# Substitutions in an antibody Fv directed at a DUF1830 protein

The target is a bacterial DUF1830 domain-containing protein. The site addressed by the antibody Fv spans strands, adjoining loops and helical segments, and mixes aromatic, aliphatic and charged side chains.

Target sequence: MLKFNLETSFVVCINNQEYQASLEVRKIYQIIPDSRAAEHQFIRVIDESGEDYLYPVAYFVPIELPKAVEVIFA

Starting Fv: VH: EVQLQQSGPVLVKPGASVKISCKASGYKFTRHDMHWVRQSNGKSLEWIGRIWSIIDEESYKHNFKDKASLTVDKSSSTAYMELHSLTSEDSAVYYCARDKTRYWGQGTTLTVSS VL: QAVVTQESALTTSPGETVTLTCRSSTGSVSALSPVNWVQEKPDHLFTGLIAGAYYRFPGVPARFSGSLIGDKAALTITGAQTEDEAIYFCALFYNGVHVFGGGTKLTVL

Predicted structure:
Amino acid sequence: MLKFNLETSFVVCINNQEYQASLEVRKIYQIIPDSRAAEHQFIRVIDESGEDYLYPVAYFVPIELPKAVEVIFA
Amino acid sequence: EVQLQQSGPVLVKPGASVKISCKASGYKFTRHDMHWVRQSNGKSLEWIGRIWSIIDEESYKHNFKDKASLTVDKSSSTAYMELHSLTSEDSAVYYCARDKTRYWGQGTTLTVSS
Amino acid sequence: QAVVTQESALTTSPGETVTLTCRSSTGSVSALSPVNWVQEKPDHLFTGLIAGAYYRFPGVPARFSGSLIGDKAALTITGAQTEDEAIYFCALFYNGVHVFGGGTKLTVL
Repeated sequence: MLKFNLETSFVVCINNQEYQASLEVRKIYQIIPDSRAAEHQFIRVIDESGEDYLYPVAYFVPIELPKAVEVIFA
Repeated sequence: EVQLQQSGPVLVKPGASVKISCKASGYKFTRHDMHWVRQSNGKSLEWIGRIWSIIDEESYKHNFKDKASLTVDKSSSTAYMELHSLTSEDSAVYYCARDKTRYWGQGTTLTVSS
Repeated sequence: QAVVTQESALTTSPGETVTLTCRSSTGSVSALSPVNWVQEKPDHLFTGLIAGAYYRFPGVPARFSGSLIGDKAALTITGAQTEDEAIYFCALFYNGVHVFGGGTKLTVL
């Protein structure tokens, strides 16, 4: 179940192998929808660097956040 | 074991174009971006841009948008940078680097001489 | 346009703690302004040390640490060694691009 829709904006990192400087496991990240990356099993994530990067989609699980939590990512 | 092997030094005349290669080994090429950076006269470094090999997506610093073109050949795990309309101000050592600039190539010296 | 400023040179001795700094002309460096640190040793030997201001790459000696101090980013070498003599660059991310500082030449005597 790795399906993302237009409303998917946040993910939880469940694997950071080979990306330990950019991702922390169990941390929530904002994504930018990217259909071209999705065709290759990648997801565009705003990582610890503050810039968007492409990561294997299998490293994440989609999550829905309450509006009060979403505002702290702005 | 990660290695970035760059093509050899180049001497060209003003106005020419040059293509510098960066052959990667020791990792899955499509799992990482490739950055390009130059160092002029042994001074500060300038970031040129990056490319994502999996989708051929490029980002450039504004002043390099018309100077540099980044490409990849996934089958040979090789990144390329083509530099256009060269002037003496472009003489520098050019580097490829990956993974948030963790790993660097050995550099390619470019000399533009009239 | 952002200008990234570093000390041009610092001198330390083996066993001493030394801190290199990195500041932006556009204001305070913050946790949301990622900072990378890179080491250049002789013959253009470049190696990344720190990403995202704090995250030391695997294999980088533990004596290297990254932090934010006041309005600056900092690289601290706790217990400097003679092999740490090198040029150290920082790079800040601004508006989707990376901007390097001029580098700090660290001498260990």

All structures and binding outcomes described here are computed predictions, not measurements. Numbering runs sequentially along each chain and follows no antibody convention. Each design is made from, and compared with, the best design so far, called the parent.

## The heavy-chain loops and flanking light-chain contacts

Design 1 substitutes T to W at heavy-chain position 30 and R to D at heavy-chain position 50, and the model expects binding to fall sharply. In the parent, heavy-chain T30 only grazes target F42, while heavy-chain R50 lies near the similarly charged target R44. Reversing that charge might seem helpful, but the variant has no reliable pose, and the parent's contacts do not explain the loss.

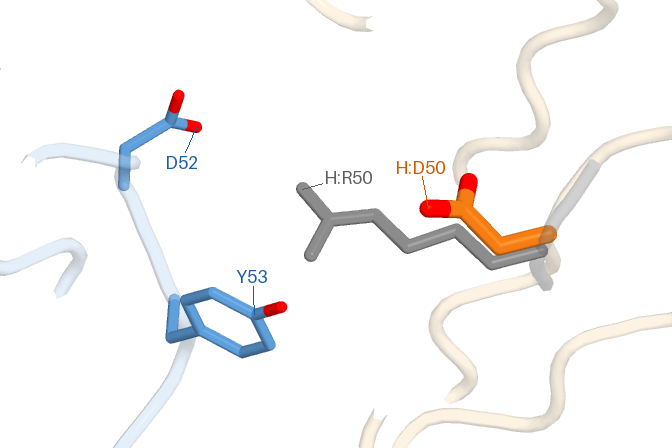
R to D at heavy-chain position 50, overlaid on the parent's pose, with the old side chain in gray, the new in orange, and target D52 and Y53 in blue. Only one of the repeated predictions is pictured each time, with dashes for its possible hydrogen bonds; some don't hold up in repeat predictions, and the text doesn't count them.

Design 2, with H to N at heavy-chain position 32 and K to L at heavy-chain position 100, should bind about as avidly as the parent. Heavy-chain H32 rests against target Y19, whereas its replacement meets target Y53 and hydrogen-bonds to the backbone of target D52. Heavy-chain K100 forms a salt bridge with target D47, hydrogen-bonds to target S49 and lies against target Y53; leucine makes no lasting contact. The pose changes, so new contacts may offset those lost. The parent is retained.

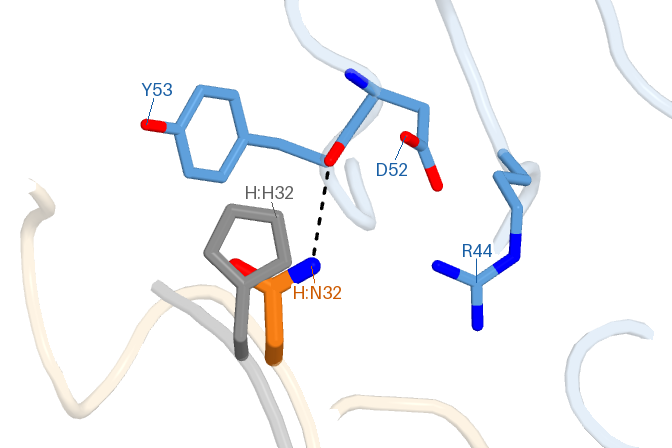
H to N at heavy-chain position 32, with the parent overlaid on the new pose, near target R44, D52 and Y53.

Once design 3 introduces I to E at heavy-chain position 55 and P to S at light-chain position 34, the predicted interaction weakens greatly. Heavy-chain I55, in CDR-H2, lies against target R36 and L54, with a backbone hydrogen bond to the former. Light-chain P34 covers target S49 and G50. The variant cannot be placed with confidence and is dropped. A carboxylate may be a poor substitute for nonpolar packing, even beside an arginine.

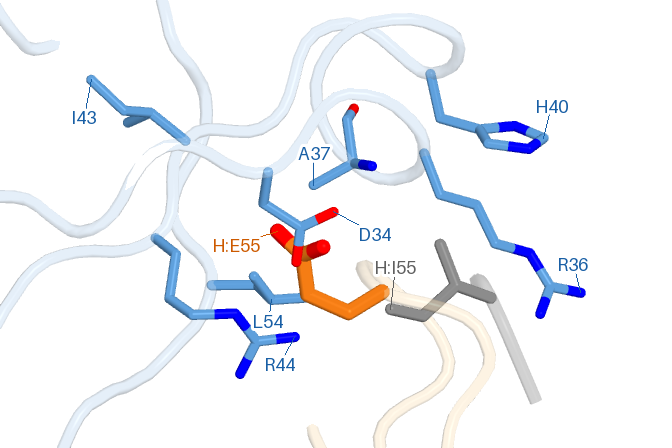
I to E at heavy-chain position 55, overlaid on the parent's pose, near target D34, R36, R44 and L54.

For design 4, with R to Q at heavy-chain position 31 and D to G at heavy-chain position 56, the model expects binding to fall. Heavy-chain R31 lies across target F42 and P56 and makes a backbone hydrogen bond to target Y19; heavy-chain D56 only brushes target R36. Glutamine may cover less surface, or glycine may loosen CDR-H2, but no dependable pose is available to distinguish these possibilities.

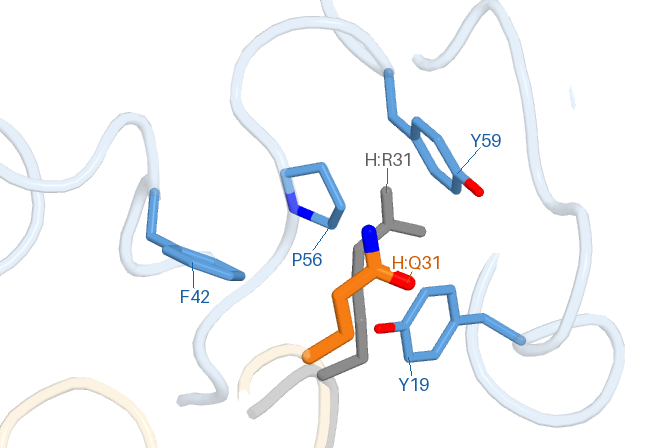
R to Q at heavy-chain position 31, with target Y19, F42, P56 and Y59.

Design 5, with P to Y at light-chain position 34 and F to Y at light-chain position 57, should bind less avidly than the parent. The original proline sits against target S49 and G50, and the phenylalanine against target A21. The new arrangement is uncertain, although a bulky ring in place of proline could crowd the target loop.

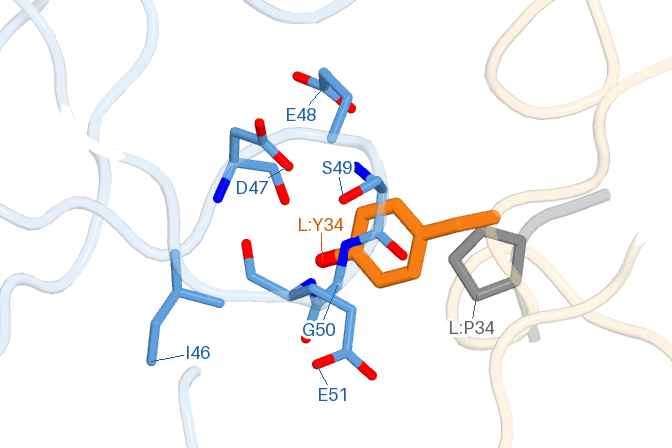
P to Y at light-chain position 34, overlaid on the parent's pose, near target E48, S49, G50 and E51.

Once design 6 introduces T to W at heavy-chain position 30 and R to F at heavy-chain position 31, the modelled interaction persists essentially unaltered. Tryptophan, like threonine, scarcely reaches target F42. Phenylalanine preserves the arginine's backbone hydrogen bond and its packing against target F42 and P56, and adds packing against target Y19. Light-chain P34 also gains contact with target E51. Neither substitution is kept, but the tolerance of tryptophan here points to aspartate as the likelier liability in design 1.

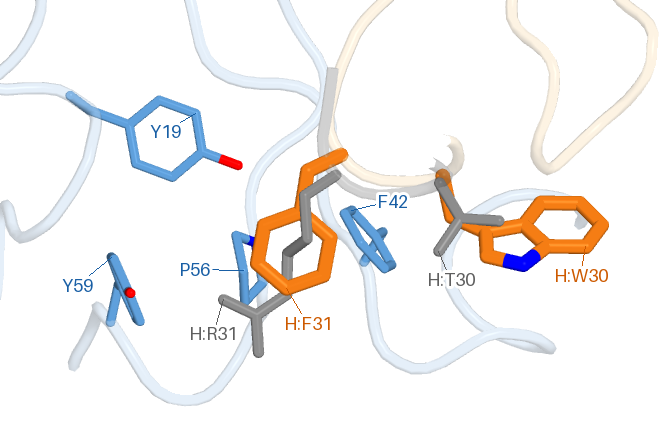
T to W at heavy-chain position 30 and R to F at position 31, with target Y19, F42, P56 and Y59.

For design 7, with I to D at heavy-chain position 55 and K to Y at heavy-chain position 100, the model expects binding to fall. The pair removes the isoleucine that lies against target R36 and L54 and the charge that pairs with target D47. No trustworthy pose results. Either change could contribute, though an acid at heavy-chain position 55 is a feature shared with design 3.

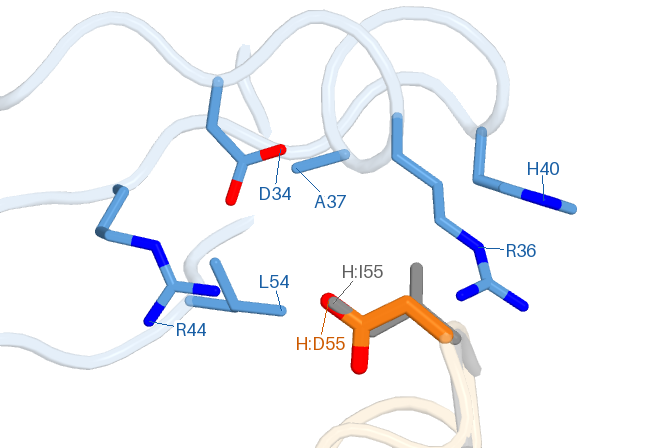
I to D at heavy-chain position 55, overlaid on the parent's pose, near target D34, R36, R44 and L54.

## The surface around target Y19, A21 and Y53

Design 8, with H to F at heavy-chain position 32 and F to E at light-chain position 57, should bind more avidly than the parent. Where histidine packs only against target Y19, heavy-chain F32 reaches target E18, Y19 and Y53. Light-chain E57 gives up the contact with target A21, while light-chain Y55 picks up target Q20. Fuller aromatic packing in CDR-H1 plausibly accounts for the gain, although the substitutions are not tested separately. Both are carried forward in the new parent.

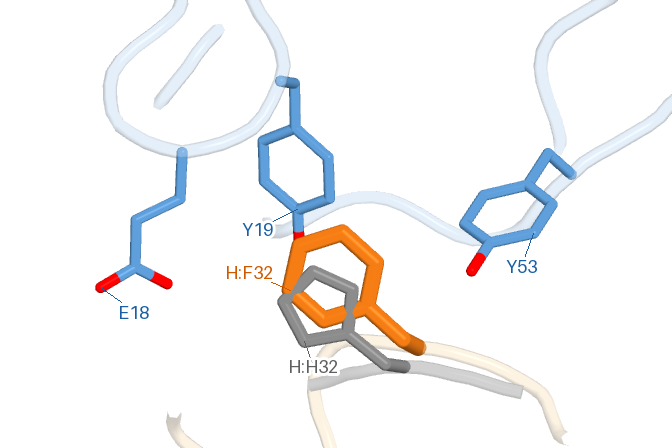
H to F at heavy-chain position 32, with target E18, Y19 and Y53.

Once design 9 introduces W to F at heavy-chain position 52 and E to F at light-chain position 57, the predicted interaction stays much the same. Heavy-chain W52 lies against target Y53 and L54, whereas the smaller ring meets target F42 and L54. The restored light-chain F57 again touches target A21. Both positions may be permissive, or the effects may cancel. Design 8 remains the parent.

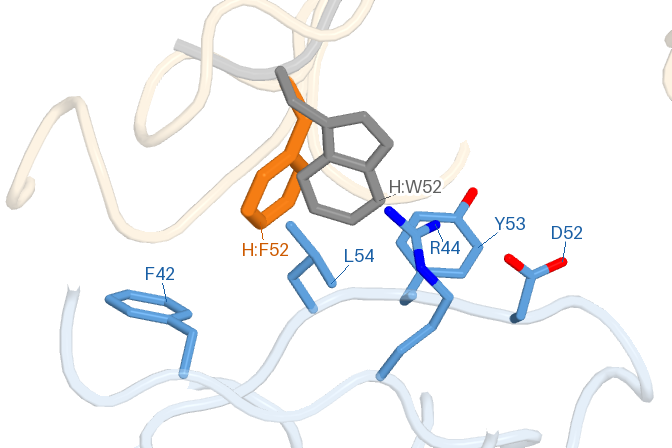
W to F at heavy-chain position 52, with target F42, Y53 and L54.

For design 10, with F to E at heavy-chain position 32 and R to F at heavy-chain position 98, the model expects binding to fall steeply. No credible pose is found. Glutamate removes the ring that meets target Y19 and Y53 and would put negative charge near target E18, a plausible penalty. Heavy-chain R98 has no persistent target contact, but its replacement could disturb the shape of CDR-H3.

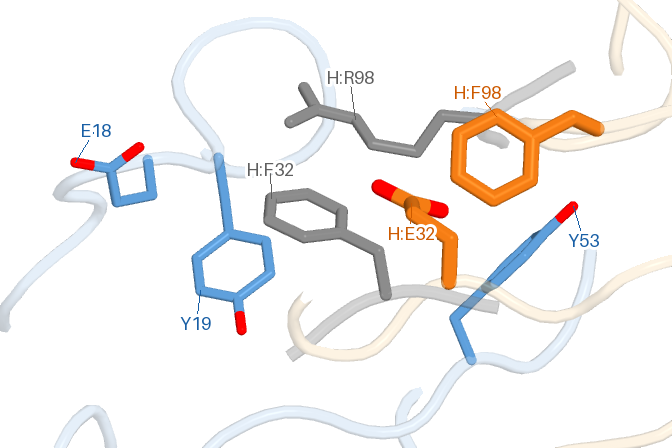
F to E at heavy-chain position 32 and R to F at position 98, with target E18, Y19 and Y53.

Design 11, with D to E at heavy-chain position 33 and D to S at heavy-chain position 99, should bind far less avidly than the parent. Heavy-chain D33 engages target Y53 through packing and through backbone and side-chain hydrogen bonding, despite lying near the acidic target E51. Heavy-chain D99 only skims target S22 and Y53. The variant's placement is unresolved. A longer acid might spoil the hydrogen-bond geometry while retaining the repulsion, and serine might alter CDR-H3.

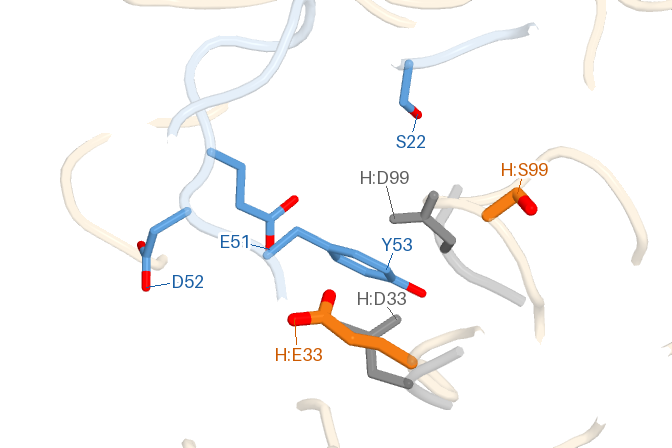
D to E at heavy-chain position 33 and D to S at position 99, overlaid on the parent's pose, near target S22, E51 and Y53.

Once design 12 introduces A to I at light-chain position 51 and Y to F at light-chain position 55, the modelled interaction weakens. The framework alanine hardly reaches target A21, whereas isoleucine packs against target A21 and S22. The CDR-L2 ring, now lacking its hydroxyl, trades target Q20 and A21 for target E48, and light-chain P34 gains target G50. The added packing apparently fails to compensate for the ring's change of partners.

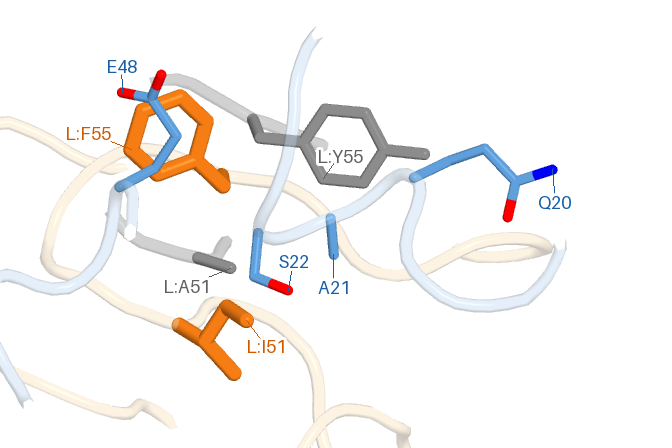
A to I at light-chain position 51 and Y to F at position 55, with target Q20, A21, S22 and E48.

## The target's acidic turn and helical flank

For design 13, with D to G at heavy-chain position 33 and H to R at heavy-chain position 35, the model expects binding to hold. Glycine keeps the backbone hydrogen bond to target Y53, losing the side-chain contacts along with the charge opposition to target E51. Arginine forms a salt bridge with that glutamate, which histidine only grazes, and light-chain A51 settles against target A21. Gains and losses may balance, and the parent is unchanged.

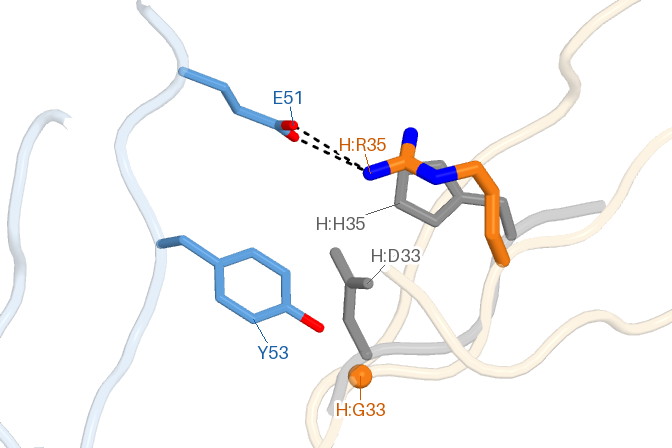
D to G at heavy-chain position 33 and H to R at position 35, with target E51 and Y53.

Design 14, with I to R at heavy-chain position 55 and E to Y at light-chain position 57, should bind much less avidly than the parent. Light-chain E57 has no stable contact to lose, whereas arginine would replace the isoleucine's packing with a positive charge beside target R36. No reliable pose emerges, but together with designs 3 and 7 the result suggests that heavy-chain position 55 accommodates neither charge.

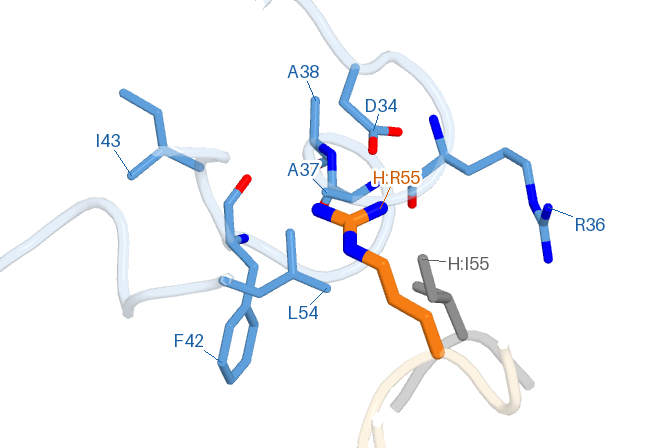
I to R at heavy-chain position 55, overlaid on the parent's pose, near target D34, R36, F42 and L54.

Once design 15 introduces L to R at light-chain position 32 and F to W at light-chain position 93, the predicted interaction strengthens. Tryptophan keeps the phenylalanine's packing against target E51 and adds a hydrogen bond, which an indole can donate and a phenyl ring cannot. Light-chain N95 gains a backbone hydrogen bond to the same glutamate. Arginine lightly touches target E48, S49 and G50, where leucine has no regular contact, and may complement this acidic turn. Either could contribute, and design 15 becomes the parent.

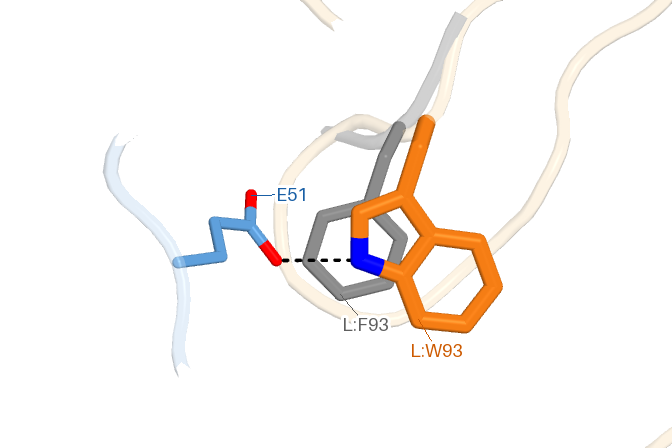
F to W at light-chain position 93, with the parent overlaid on the new pose, beside target E51.

For design 16, with I to H at heavy-chain position 54 and K to L at heavy-chain position 100, the model expects binding to fall sharply. Heavy-chain I54 rests against target H40 and F42, and heavy-chain K100 pairs with target D47 and contacts target Y53. The variant is not placed convincingly. Since design 2 tolerates the same leucine, the more polar histidine is the likelier cause, although that earlier design has a different background and pose.

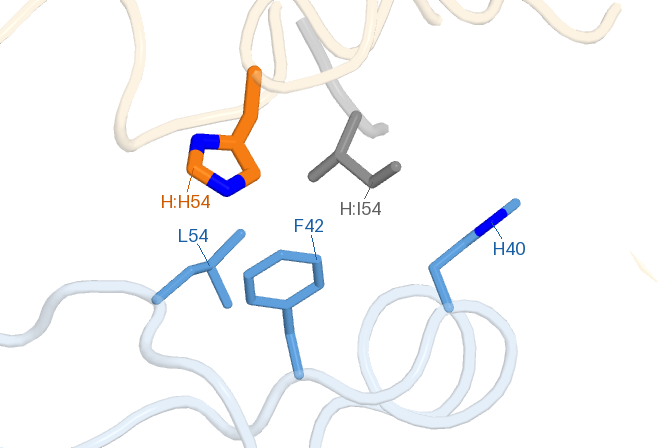
I to H at heavy-chain position 54, with target H40, F42 and L54.

Design 17, with R to Y at heavy-chain position 102 and P to S at light-chain position 34, should bind more avidly than the parent. The arginine only brushes target E18 and A21, and tyrosine makes no sustained contact; serine, like proline, sits against target S49. Elsewhere, heavy-chain D33 gains a backbone hydrogen bond to target Y53, heavy-chain D99 packs against that tyrosine, and heavy-chain K100 reaches target S22. Heavy-chain I55 loses its backbone hydrogen bond to target R36. The benefit appears indirect, perhaps through repositioned loops, and both substitutions are kept. The acceptance of serine further implicates the glutamate in design 3.

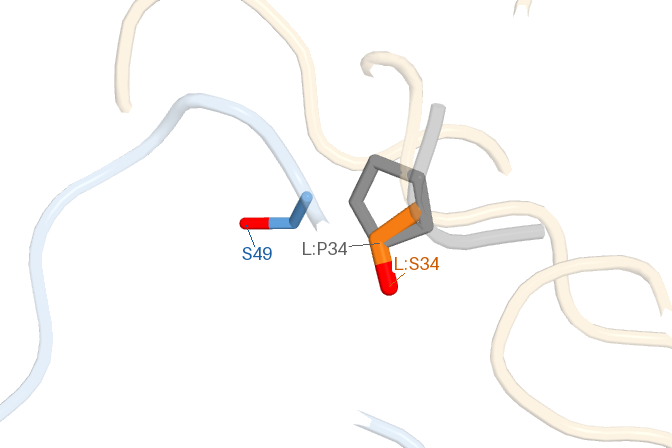
P to S at light-chain position 34, with target S49.

## The assembled interface

Design 17 is the best overall and is predicted to bind far better than the starting Fv, with moderate confidence in its modelled interface. It carries heavy-chain F32 and Y102 and light-chain R32, S34, E57 and W93.

Final Fv: VH: EVQLQQSGPVLVKPGASVKISCKASGYKFTRFDMHWVRQSNGKSLEWIGRIWSIIDEESYKHNFKDKASLTVDKSSSTAYMELHSLTSEDSAVYYCARDKTYYWGQGTTLTVSS VL: QAVVTQESALTTSPGETVTLTCRSSTGSVSARSSVNWVQEKPDHLFTGLIAGAYYREPGVPARFSGSLIGDKAALTITGAQTEDEAIYFCALWYNGVHVFGGGTKLTVL

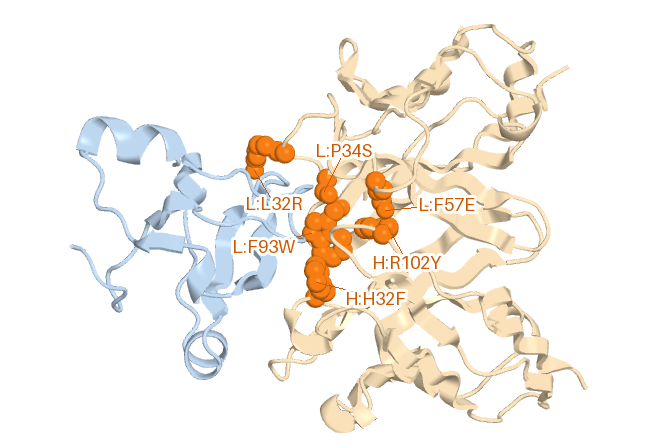
The final complex, with the target in pale blue, the binder in pale orange, and side chains that differ from the start as orange spheres.

The predictions favor nonpolar and aromatic packing by the heavy chain. Heavy-chain F32 meets target E18 and Y19, while heavy-chain W52, I54 and I55 cover the surface formed by target R36, H40, F42, Y53 and L54. Heavy-chain position 31 appears to suit a large side chain, either arginine or phenylalanine, and position 52 accepts tryptophan or phenylalanine.

Around this packing, the favored design supplies polar partners. Heavy-chain D33 hydrogen-bonds to target Y53, heavy-chain E57 pairs with target R36 and R44, and heavy-chain K100 pairs with target D47, although the aspartate and lysine are each replaceable in some combinations. On the light chain, the predictions favor W93 against target E51 together with R32 near the acidic turn, a small residue at position 34, and Y55 against target Q20 and A21.

The predictions disfavor charge at heavy-chain position 55 most consistently. More tentatively, since every substitution comes paired with another, they argue against glutamate at heavy-chain position 32 or 33, aspartate at heavy-chain position 50, histidine at heavy-chain position 54, and a bulky ring at light-chain position 34.